Scientist: The target is a DUF3887 domain-containing protein from an unclassified Chryseobacterium, possibly just one domain of it.

Target sequence: MKYNIIILTAFLLLNCSFNSTRKNKEEDKIDAENITKQFYSILNKSDTRELYQLFGEKFFNITSKKQLEKMLYDISTECGSKVTNTKLKKWETFVSNGTDSRSEYVLLYIVQRNIKNTEEKITLEKENGNIKIVGYDVTLAK

The starting design is a 93-residue minibinder: DRRPDEPALFYDPARRRFYEFDGDDTRPRLYFSPALAALEERLRAAGIDPAENFRAYYRFARDFLRRSGFPQPFPDDEAGIDRAERRYRRFLA

The predicted pose of the binder on its target:
């Protein structure tokens, strides 16, 4: 009889621990900022091999390295290749721990570039425990 | 005052650039993303020119970008497409 009670209690505790969610927590934003800081640092070095390592499989399932290079070239042509300042304007995070764990991060920067300033949205997700860039969207700033 | 159909994506084949409207702003802004770079290549390969056939461009772009996880909604209704075409015609003028 004691085995059944202990087993049921352990089973209930395991179920409770598998379903938790947090949104917009500062520690999760900081985890994403560690990646985006590397992104802008590497972008200024023009090291495309090192840059690709920040991008996830989900990104490259949709977009080739050649297409990313074209995007970066076109941004450089219109807005400049040199990032001189970044300022986080808006951020959202969603971390769900359960049977299907997910970590999603959206960071929106105002970016000063040497020709024109931009708004740059970086979307990240955890892939195999590592935060990777899965989206990158750039528009002119006002 | 944002309208659901105001976020529209316009392709200029002469400049090989995409532009977006964002709500009440009547001036489209240059927009870059890797999905748009892929779309540009596909549009060129298919010979789709939005000035000649806006509806073919719109449906092609919408379907491609939805499969690519592009975040902006595209209206599916005929009225929304007609509004997007009218904005595109003004953009060309």
């Amino acid at each position: 009889m004691k085995y059944n009670i202990i087993i049921l209690t352990a089973f209930l505790l395991l179920n409770c621990s598998f379903n938790s969610t947090r949104k917009n927590k500062e520690e999760d934003k900081i985890d994403a900022e560690n990646i985006t800081k590397q992104f802008y640092s590497i972008l200024n070095k023009s090291d495309t091999r090192e840059l690709y390592q920040l991008f996830g499989e989900k990104f490259f399932n949709i977009t080739s390295k050649k297409q990313l290079e074209k995007m970066l070239y076109d941004i450089s042509t219109e807005c400049g290749s040199k990032v001189t300042n970044t300022k986080l304007k808006k951020w959202e995070t969603f971390v769900s721990n359960g049977t299907d764990s997910r970590s999603e991060y959206v960071l929106l920067y105002i970016v000063q570039r040497n020709i024109k300033n931009t708004e740059e949205k970086i979307t990240l997700e955890k892939e195999n425990g590592n935060i990777k860039i899965v989206g990158y969207d750039v528009t002119l700033a006002k | 005052d944002r309208r659901p159909d105001e976020p529209a994506l316009f392709y200029d084949p002469a400049r090989r650039r995409f532009y977006e409207f964002d709500g009440d702003d009547t001036r489209p802004r240059l927009y870059f993303s890797p999905a748009l770079a892929a779309l540009e290549e596909r549009l060129r390969a298919a010979g789709i020119d939005p000035a000649e056939n806006f509806r073919a461009y719109y449906r092609f772009a919408r379907d491609f970008l939805r499969r690519s996880g592009f975040p902006q909604p595209f209206p599916d209704d005929e009225a929304g497409i007609d509004r997007a075409e009218r904005r595109y015609r003004r953009f060309l003028a």

Where does it sit?

Colleague: One binder strand pairs with the target strand around Val138 and Leu140, while a binder helix lies against the target's helical region near Gln67 and Met71. All structures and binding outcomes here come from computation, not experiment.

Scientist: Each variant is built on the best design so far and compared with it. Take phenylalanine in place of the binder's Leu30, which rests on the target's Glu78 and Leu140 and makes a backbone hydrogen bond with Leu140. Would you keep it or drop it?

Colleague: Drop it; predicted binding suffers badly. No reliable bound structure emerges. The rigid ring is probably too bulky to fit where the strands pair.

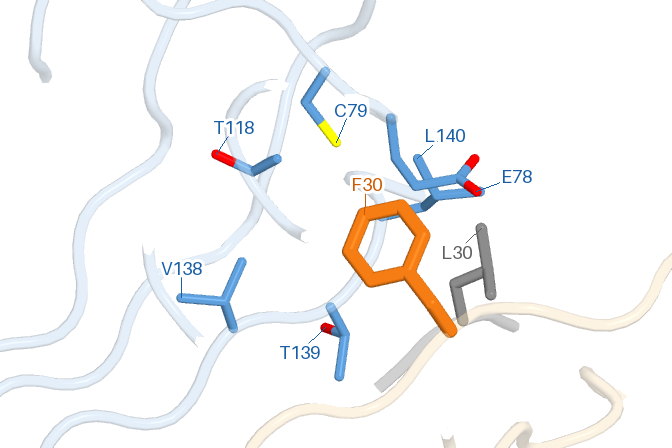
Phenylalanine in place of Leu30 near the target's Glu78 and Leu140, with the old side chain gray, the new one orange and target residues blue. In every panel, a dashed line is a polar contact in that particular model; the text goes by what most predictions agree on, which may be fewer bonds.

Scientist: The binder's Phe32, on the same strand, sits against the target's Met71, Asp74, Ile75, Glu78 and Val138, pairing with Val138's backbone. Is binding better with tryptophan in place of Phe32, or not?

Colleague: Not better; it's predicted to be about unchanged, so phenylalanine stays. Tryptophan keeps those contacts and also reaches the target's Cys79. This largely hydrophobic pocket seems to accept a bigger ring without rewarding it.

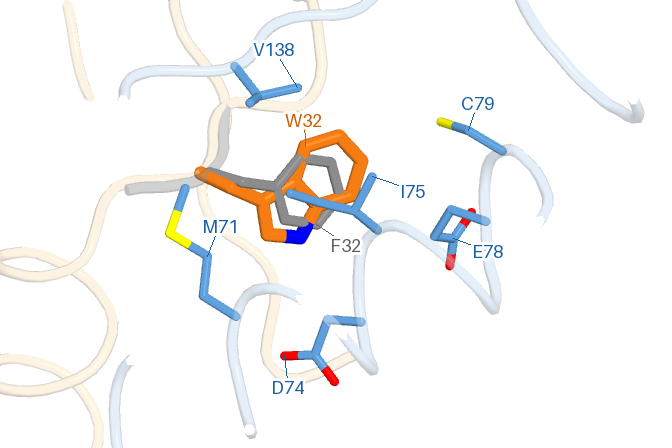
Tryptophan in place of Phe32, with the target's Met71, Ile75, Cys79 and Val138.

Scientist: With lysine in place of Phe32, in that same pocket, does the binder become less sticky toward the target?

Colleague: Yes, far less sticky in the prediction, with no dependable placement. Although the target's Asp74 and Glu78 are close, they probably can't repay the cost of burying a charge and losing the ring.

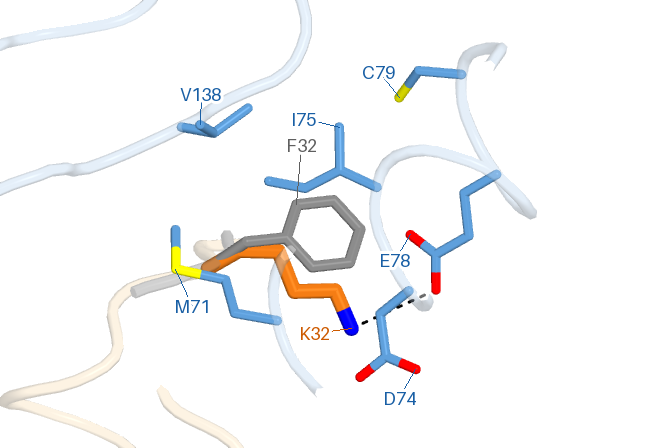
Lysine in place of Phe32, with the target's Met71, Asp74, Ile75 and Glu78.

Scientist: The binder's Arg29, on that strand too, hydrogen-bonds to the backbone of the target's Leu140. Say what phenylalanine in place of Arg29 does to the interaction.

Colleague: It loosens the modelled interaction. The ring lies against the target's Leu140 and Lys142 but can't make the hydrogen bond. This spot may prefer a flexible, polar side chain.

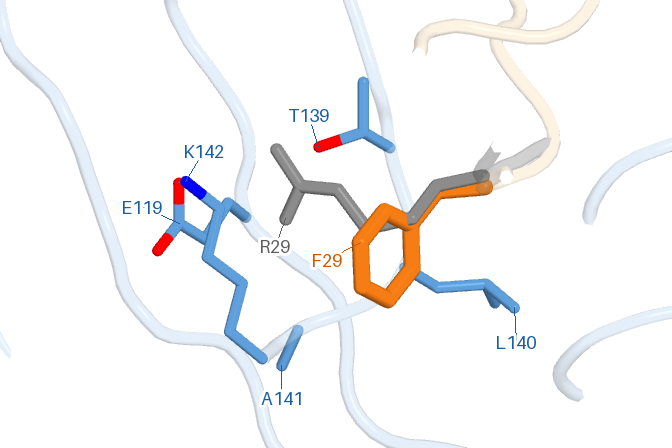
Phenylalanine in place of Arg29, with the target's Thr139, Leu140 and Lys142.

Scientist: Does lysine in place of Arg29, at that same Leu140 contact, improve affinity?

Colleague: No, predicted affinity is steady. Lysine only grazes the target's Thr139, Leu140 and Lys142. The binder's Leu30 loses its packing and backbone bond with Leu140, its Ala37 leaves Gln67, and its Pro34 gains a backbone hydrogen bond to Thr63. Arginine's own hydrogen bond thus looks dispensable, and its loss alone doesn't explain the phenylalanine result.

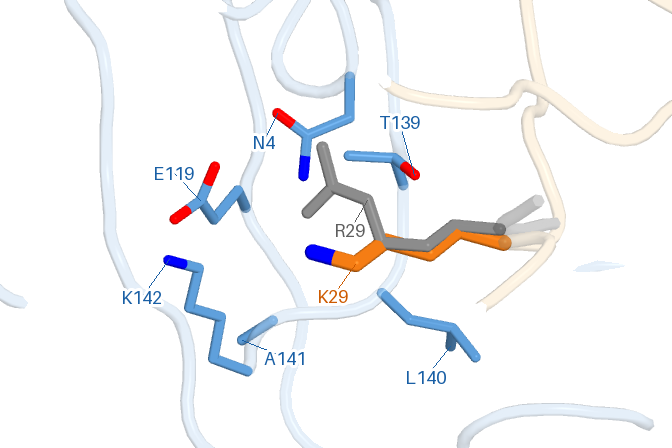
Lysine in place of Arg29, with the target's Thr139, Leu140 and Lys142.

Scientist: Back to the binder's Leu30, against the target's Glu78 and Leu140. Would you keep or drop valine in place of Leu30?

Colleague: Either way; predicted binding hardly shifts, and leucine stays. Valine still touches Leu140 but not Glu78, and its backbone now bonds to the target's Thr139. The binder's Tyr31 and Ala37 lose contact with Thr139 and Gln67, respectively. Apparently a smaller aliphatic group fits where a ring doesn't.

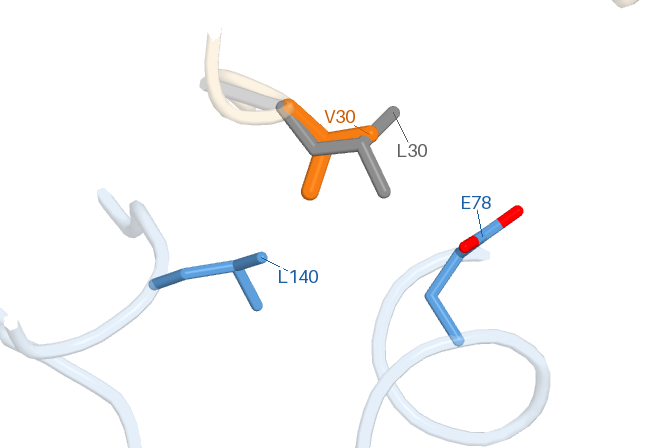
Valine in place of Leu30, with the target's Glu78 and Leu140.

Scientist: Is binding better with tyrosine in place of the binder's Phe32, among the target's Met71, Ile75 and Val138?

Colleague: No, it's predicted to be much worse, and no trustworthy complex forms. Since tryptophan fits, overall size is an unlikely cause. The hydroxyl at the ring's tip may be buried without a partner.

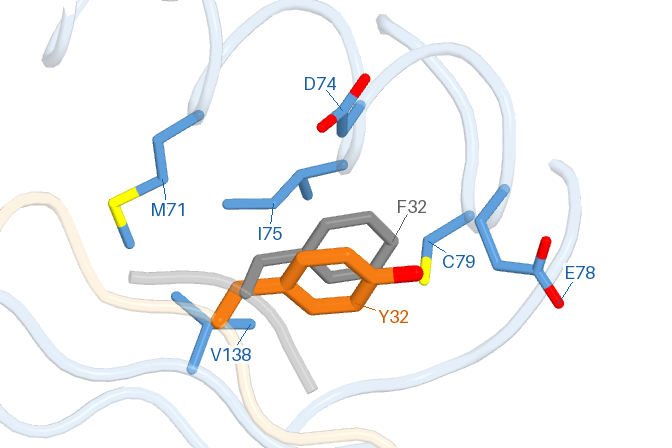
Tyrosine in place of Phe32, with the target's Met71, Ile75, Cys79 and Val138.

Scientist: And with histidine in place of Phe32, facing the same residues, is the binder less sticky?

Colleague: Yes, it's expected to be much less sticky, again without a credible bound arrangement. Histidine is smaller and more polar, so the pocket seems to need a large, greasy surface as well as a flat shape.

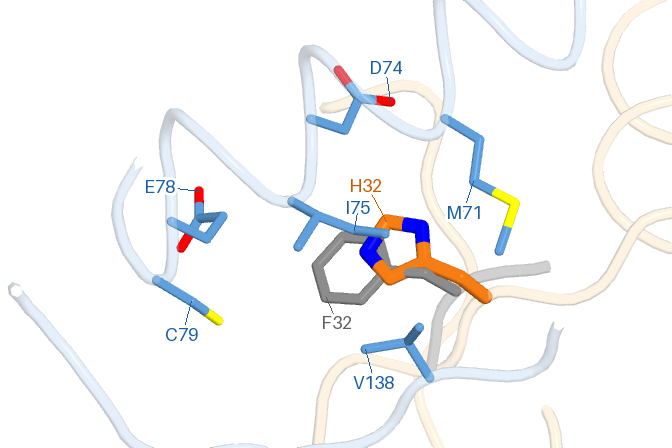
Histidine in place of Phe32, with the target's Met71, Ile75 and Val138.

Scientist: The binder's Ser33, in the loop between strand and helix, just brushes the target's Met71, Tyr136 and Asp137. Say what leucine in place of Ser33 does.

Colleague: It greatly loosens the predicted interaction, leaving the binder's position uncertain. Light contact needn't mean spare room: leucine may crowd the target or disturb the turn into the helix.

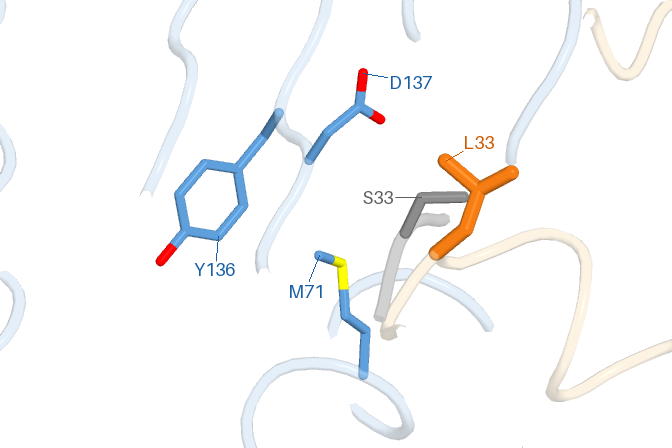
Leucine in place of Ser33, with the target's Met71, Tyr136 and Asp137.

Scientist: The binder's Pro34 starts that helix and rests on the target's Phe59, Thr63 and Met71. Does methionine in place of Pro34 improve affinity?

Colleague: No, computed affinity stays about level. Methionine keeps Phe59 and Thr63, trades Met71 for Ile62 and adds a backbone hydrogen bond to Thr63. The binder's Leu30 and Ala37 stop packing against Leu140 and Gln67, respectively, so gains and losses may cancel.

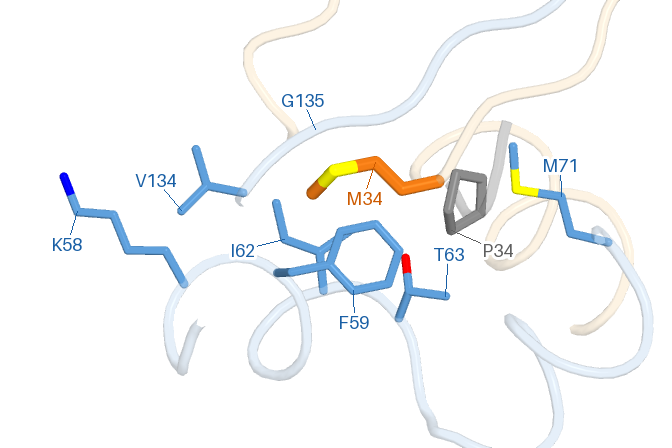
Methionine in place of Pro34, with the target's Phe59, Ile62, Thr63 and Met71.

Scientist: The binder's Arg16, on another strand, lies near the target's Lys70, and both are positive. Keep or drop glycine in place of Arg16?

Colleague: Either way; modelled binding barely moves, so the starting design remains the best so far. Glycine makes no lasting contact, and the binder's Ala37 slips off Gln67. The repulsion was perhaps mild, since water screens exposed charges.

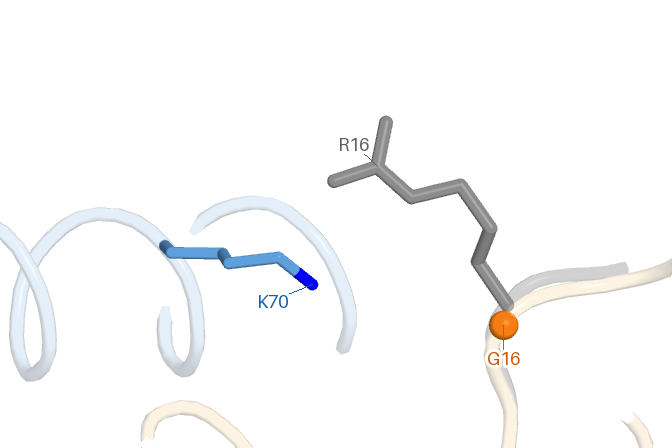
Glycine in place of Arg16, with the target's Lys70.

Scientist: The binder's Ala35, early in the helix, makes only glancing contact with the target's Thr63. Is binding better with leucine in place of Ala35, or not?

Colleague: Better, yes, by prediction, and this becomes the best design so far. Leucine packs against Thr63, and the binder's Pro34 now also meets the target's Gln67 and Leu68. The longer hydrophobic side chain probably helps seat this end of the helix.

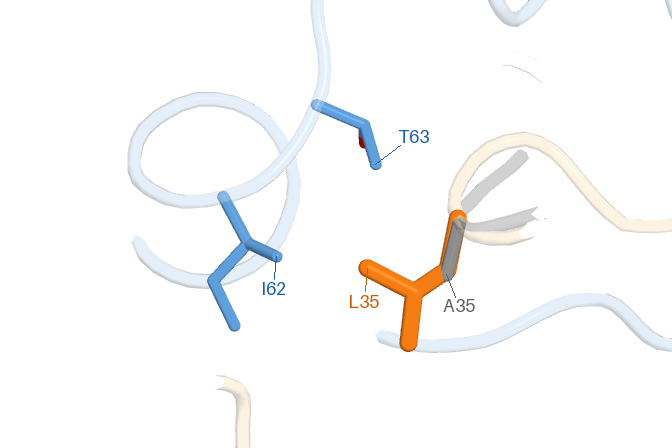
Leucine in place of Ala35, with the target's Ile62 and Thr63.

Scientist: Further along the helix, the binder's Glu41 touches and hydrogen-bonds to the target's Gln67. With arginine in place of Glu41, does the binder become less sticky?

Colleague: Yes, less sticky in the model, so glutamate stays. Arginine keeps both interactions with Gln67, but the binder shifts. Its Pro34 loses Gln67 and Leu68, and its Arg17 stops packing against Glu78. The reversed charge or extra length may unsettle the fit even though the local bond survives.

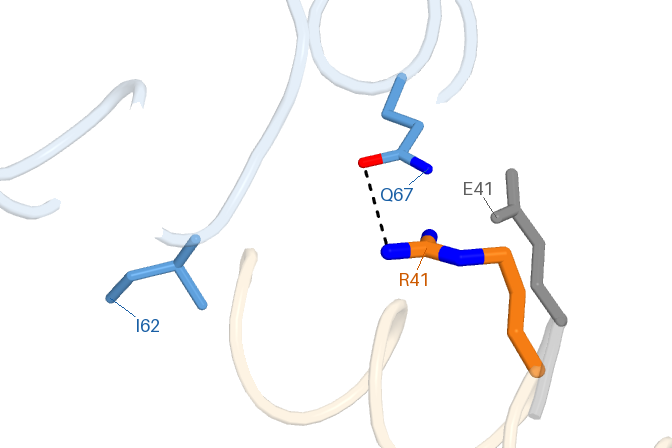
Arginine in place of Glu41, with the target's Ile62 and Gln67.

Scientist: The binder's Ala37, on the same helix face, also touches the target's Gln67. Say what valine in place of Ala37 does.

Colleague: It tightens the predicted interaction and joins Leu35 in the best design so far. Valine keeps Gln67 and reaches the target's Lys70 and Met71. That added nonpolar contact seems to outweigh a lost salt bridge between the binder's Glu40 and Lys70.

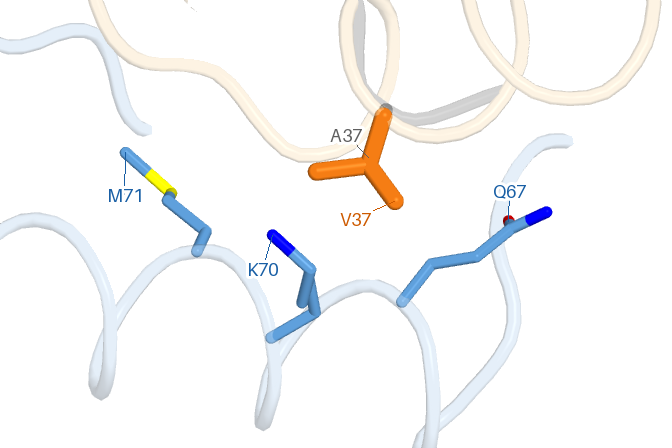
Valine in place of Ala37, with the target's Gln67, Lys70 and Met71 and the old binder laid onto the new pose.

Scientist: The binder's Asn53 is in a loop, with no stable target contact. Does aspartate in place of Asn53 improve affinity?

Colleague: No, expected affinity is about the same, and asparagine stays. Aspartate makes no stable contact either. The binder shifts on the target, which the contacts don't explain.

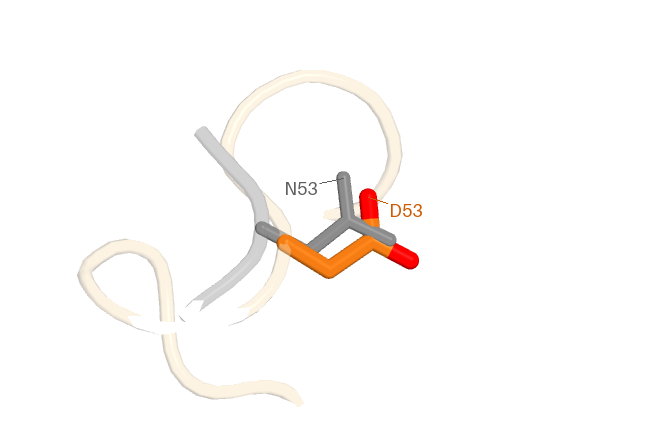
Aspartate in place of Asn53, with no target residue close enough to draw.

Scientist: The binder's Arg2, in its opening loop, also has no regular partner on the target. Keep or drop proline in place of Arg2?

Colleague: Either way; predicted binding is much the same, so arginine remains. Proline stays clear of the target too, and stiffening this end presumably matters little.

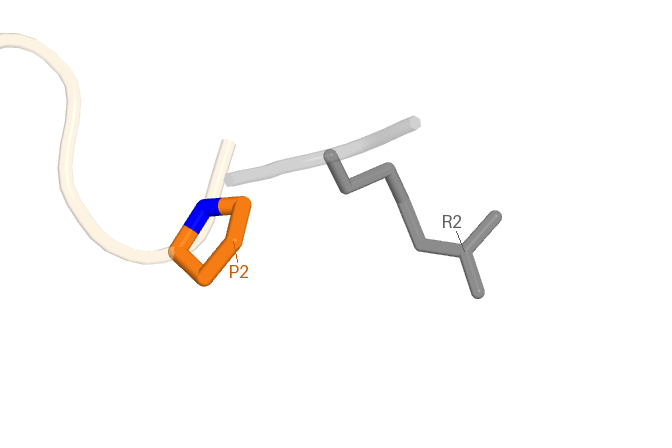
Proline in place of Arg2, with the old binder laid onto the new pose and no target residue close enough to draw.

Scientist: Is binding better with glutamate in place of the binder's Asp25, a loop residue without persistent target contact?

Colleague: Not better; essentially unchanged in the prediction, and the swap isn't carried forward. Glutamate keeps the charge, and its extra length finds no partner.

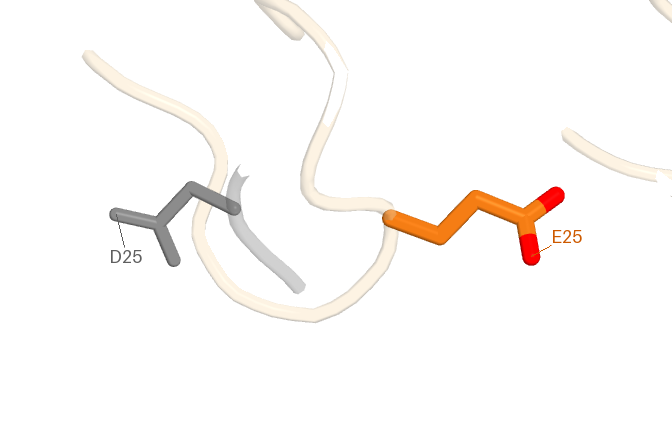
Glutamate in place of Asp25, with the old binder laid onto the new pose and no target residue close enough to draw.

Scientist: Which design is best overall?

Colleague: The one with leucine in place of Ala35 and valine in place of Ala37. It's predicted to bind far better than the start, with a confidently modelled interface.

Final sequence: DRRPDEPALFYDPARRRFYEFDGDDTRPRLYFSPLLVALEERLRAAGIDPAENFRAYYRFARDFLRRSGFPQPFPDDEAGIDRAERRYRRFLA

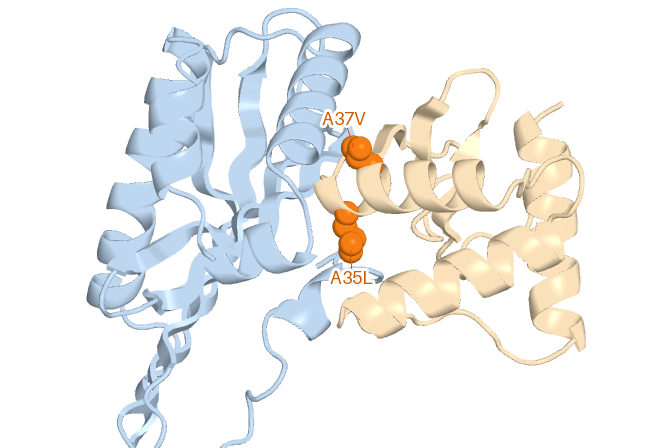
The whole final complex, target pale blue and binder pale orange, with the changed side chains, Leu35 and Val37, as orange spheres.

Scientist: So what does this target want from a binder?

Colleague: The predictions favor a paired strand with phenylalanine or tryptophan at binder position 32, against the target's Met71, Ile75 and Val138. They also favor leucine or valine at 30, arginine or lysine at 29, and the small serine at 33. The binder's Tyr31 hydrogen-bonds to Asp137, its Arg17 forms salt bridges with Asp74 and Glu78, and its Asp22 does so with Lys2 and Lys142, though no variant tests them.

On the binder's helix, they favor proline or methionine at 34, glutamate at 41, and fuller hydrophobic packing from Leu35 on the target's Thr63 and Val37 on Gln67, Lys70 and Met71. They argue against phenylalanine at 29 or 30, lysine, histidine or tyrosine at 32, leucine at 33 and arginine at 41.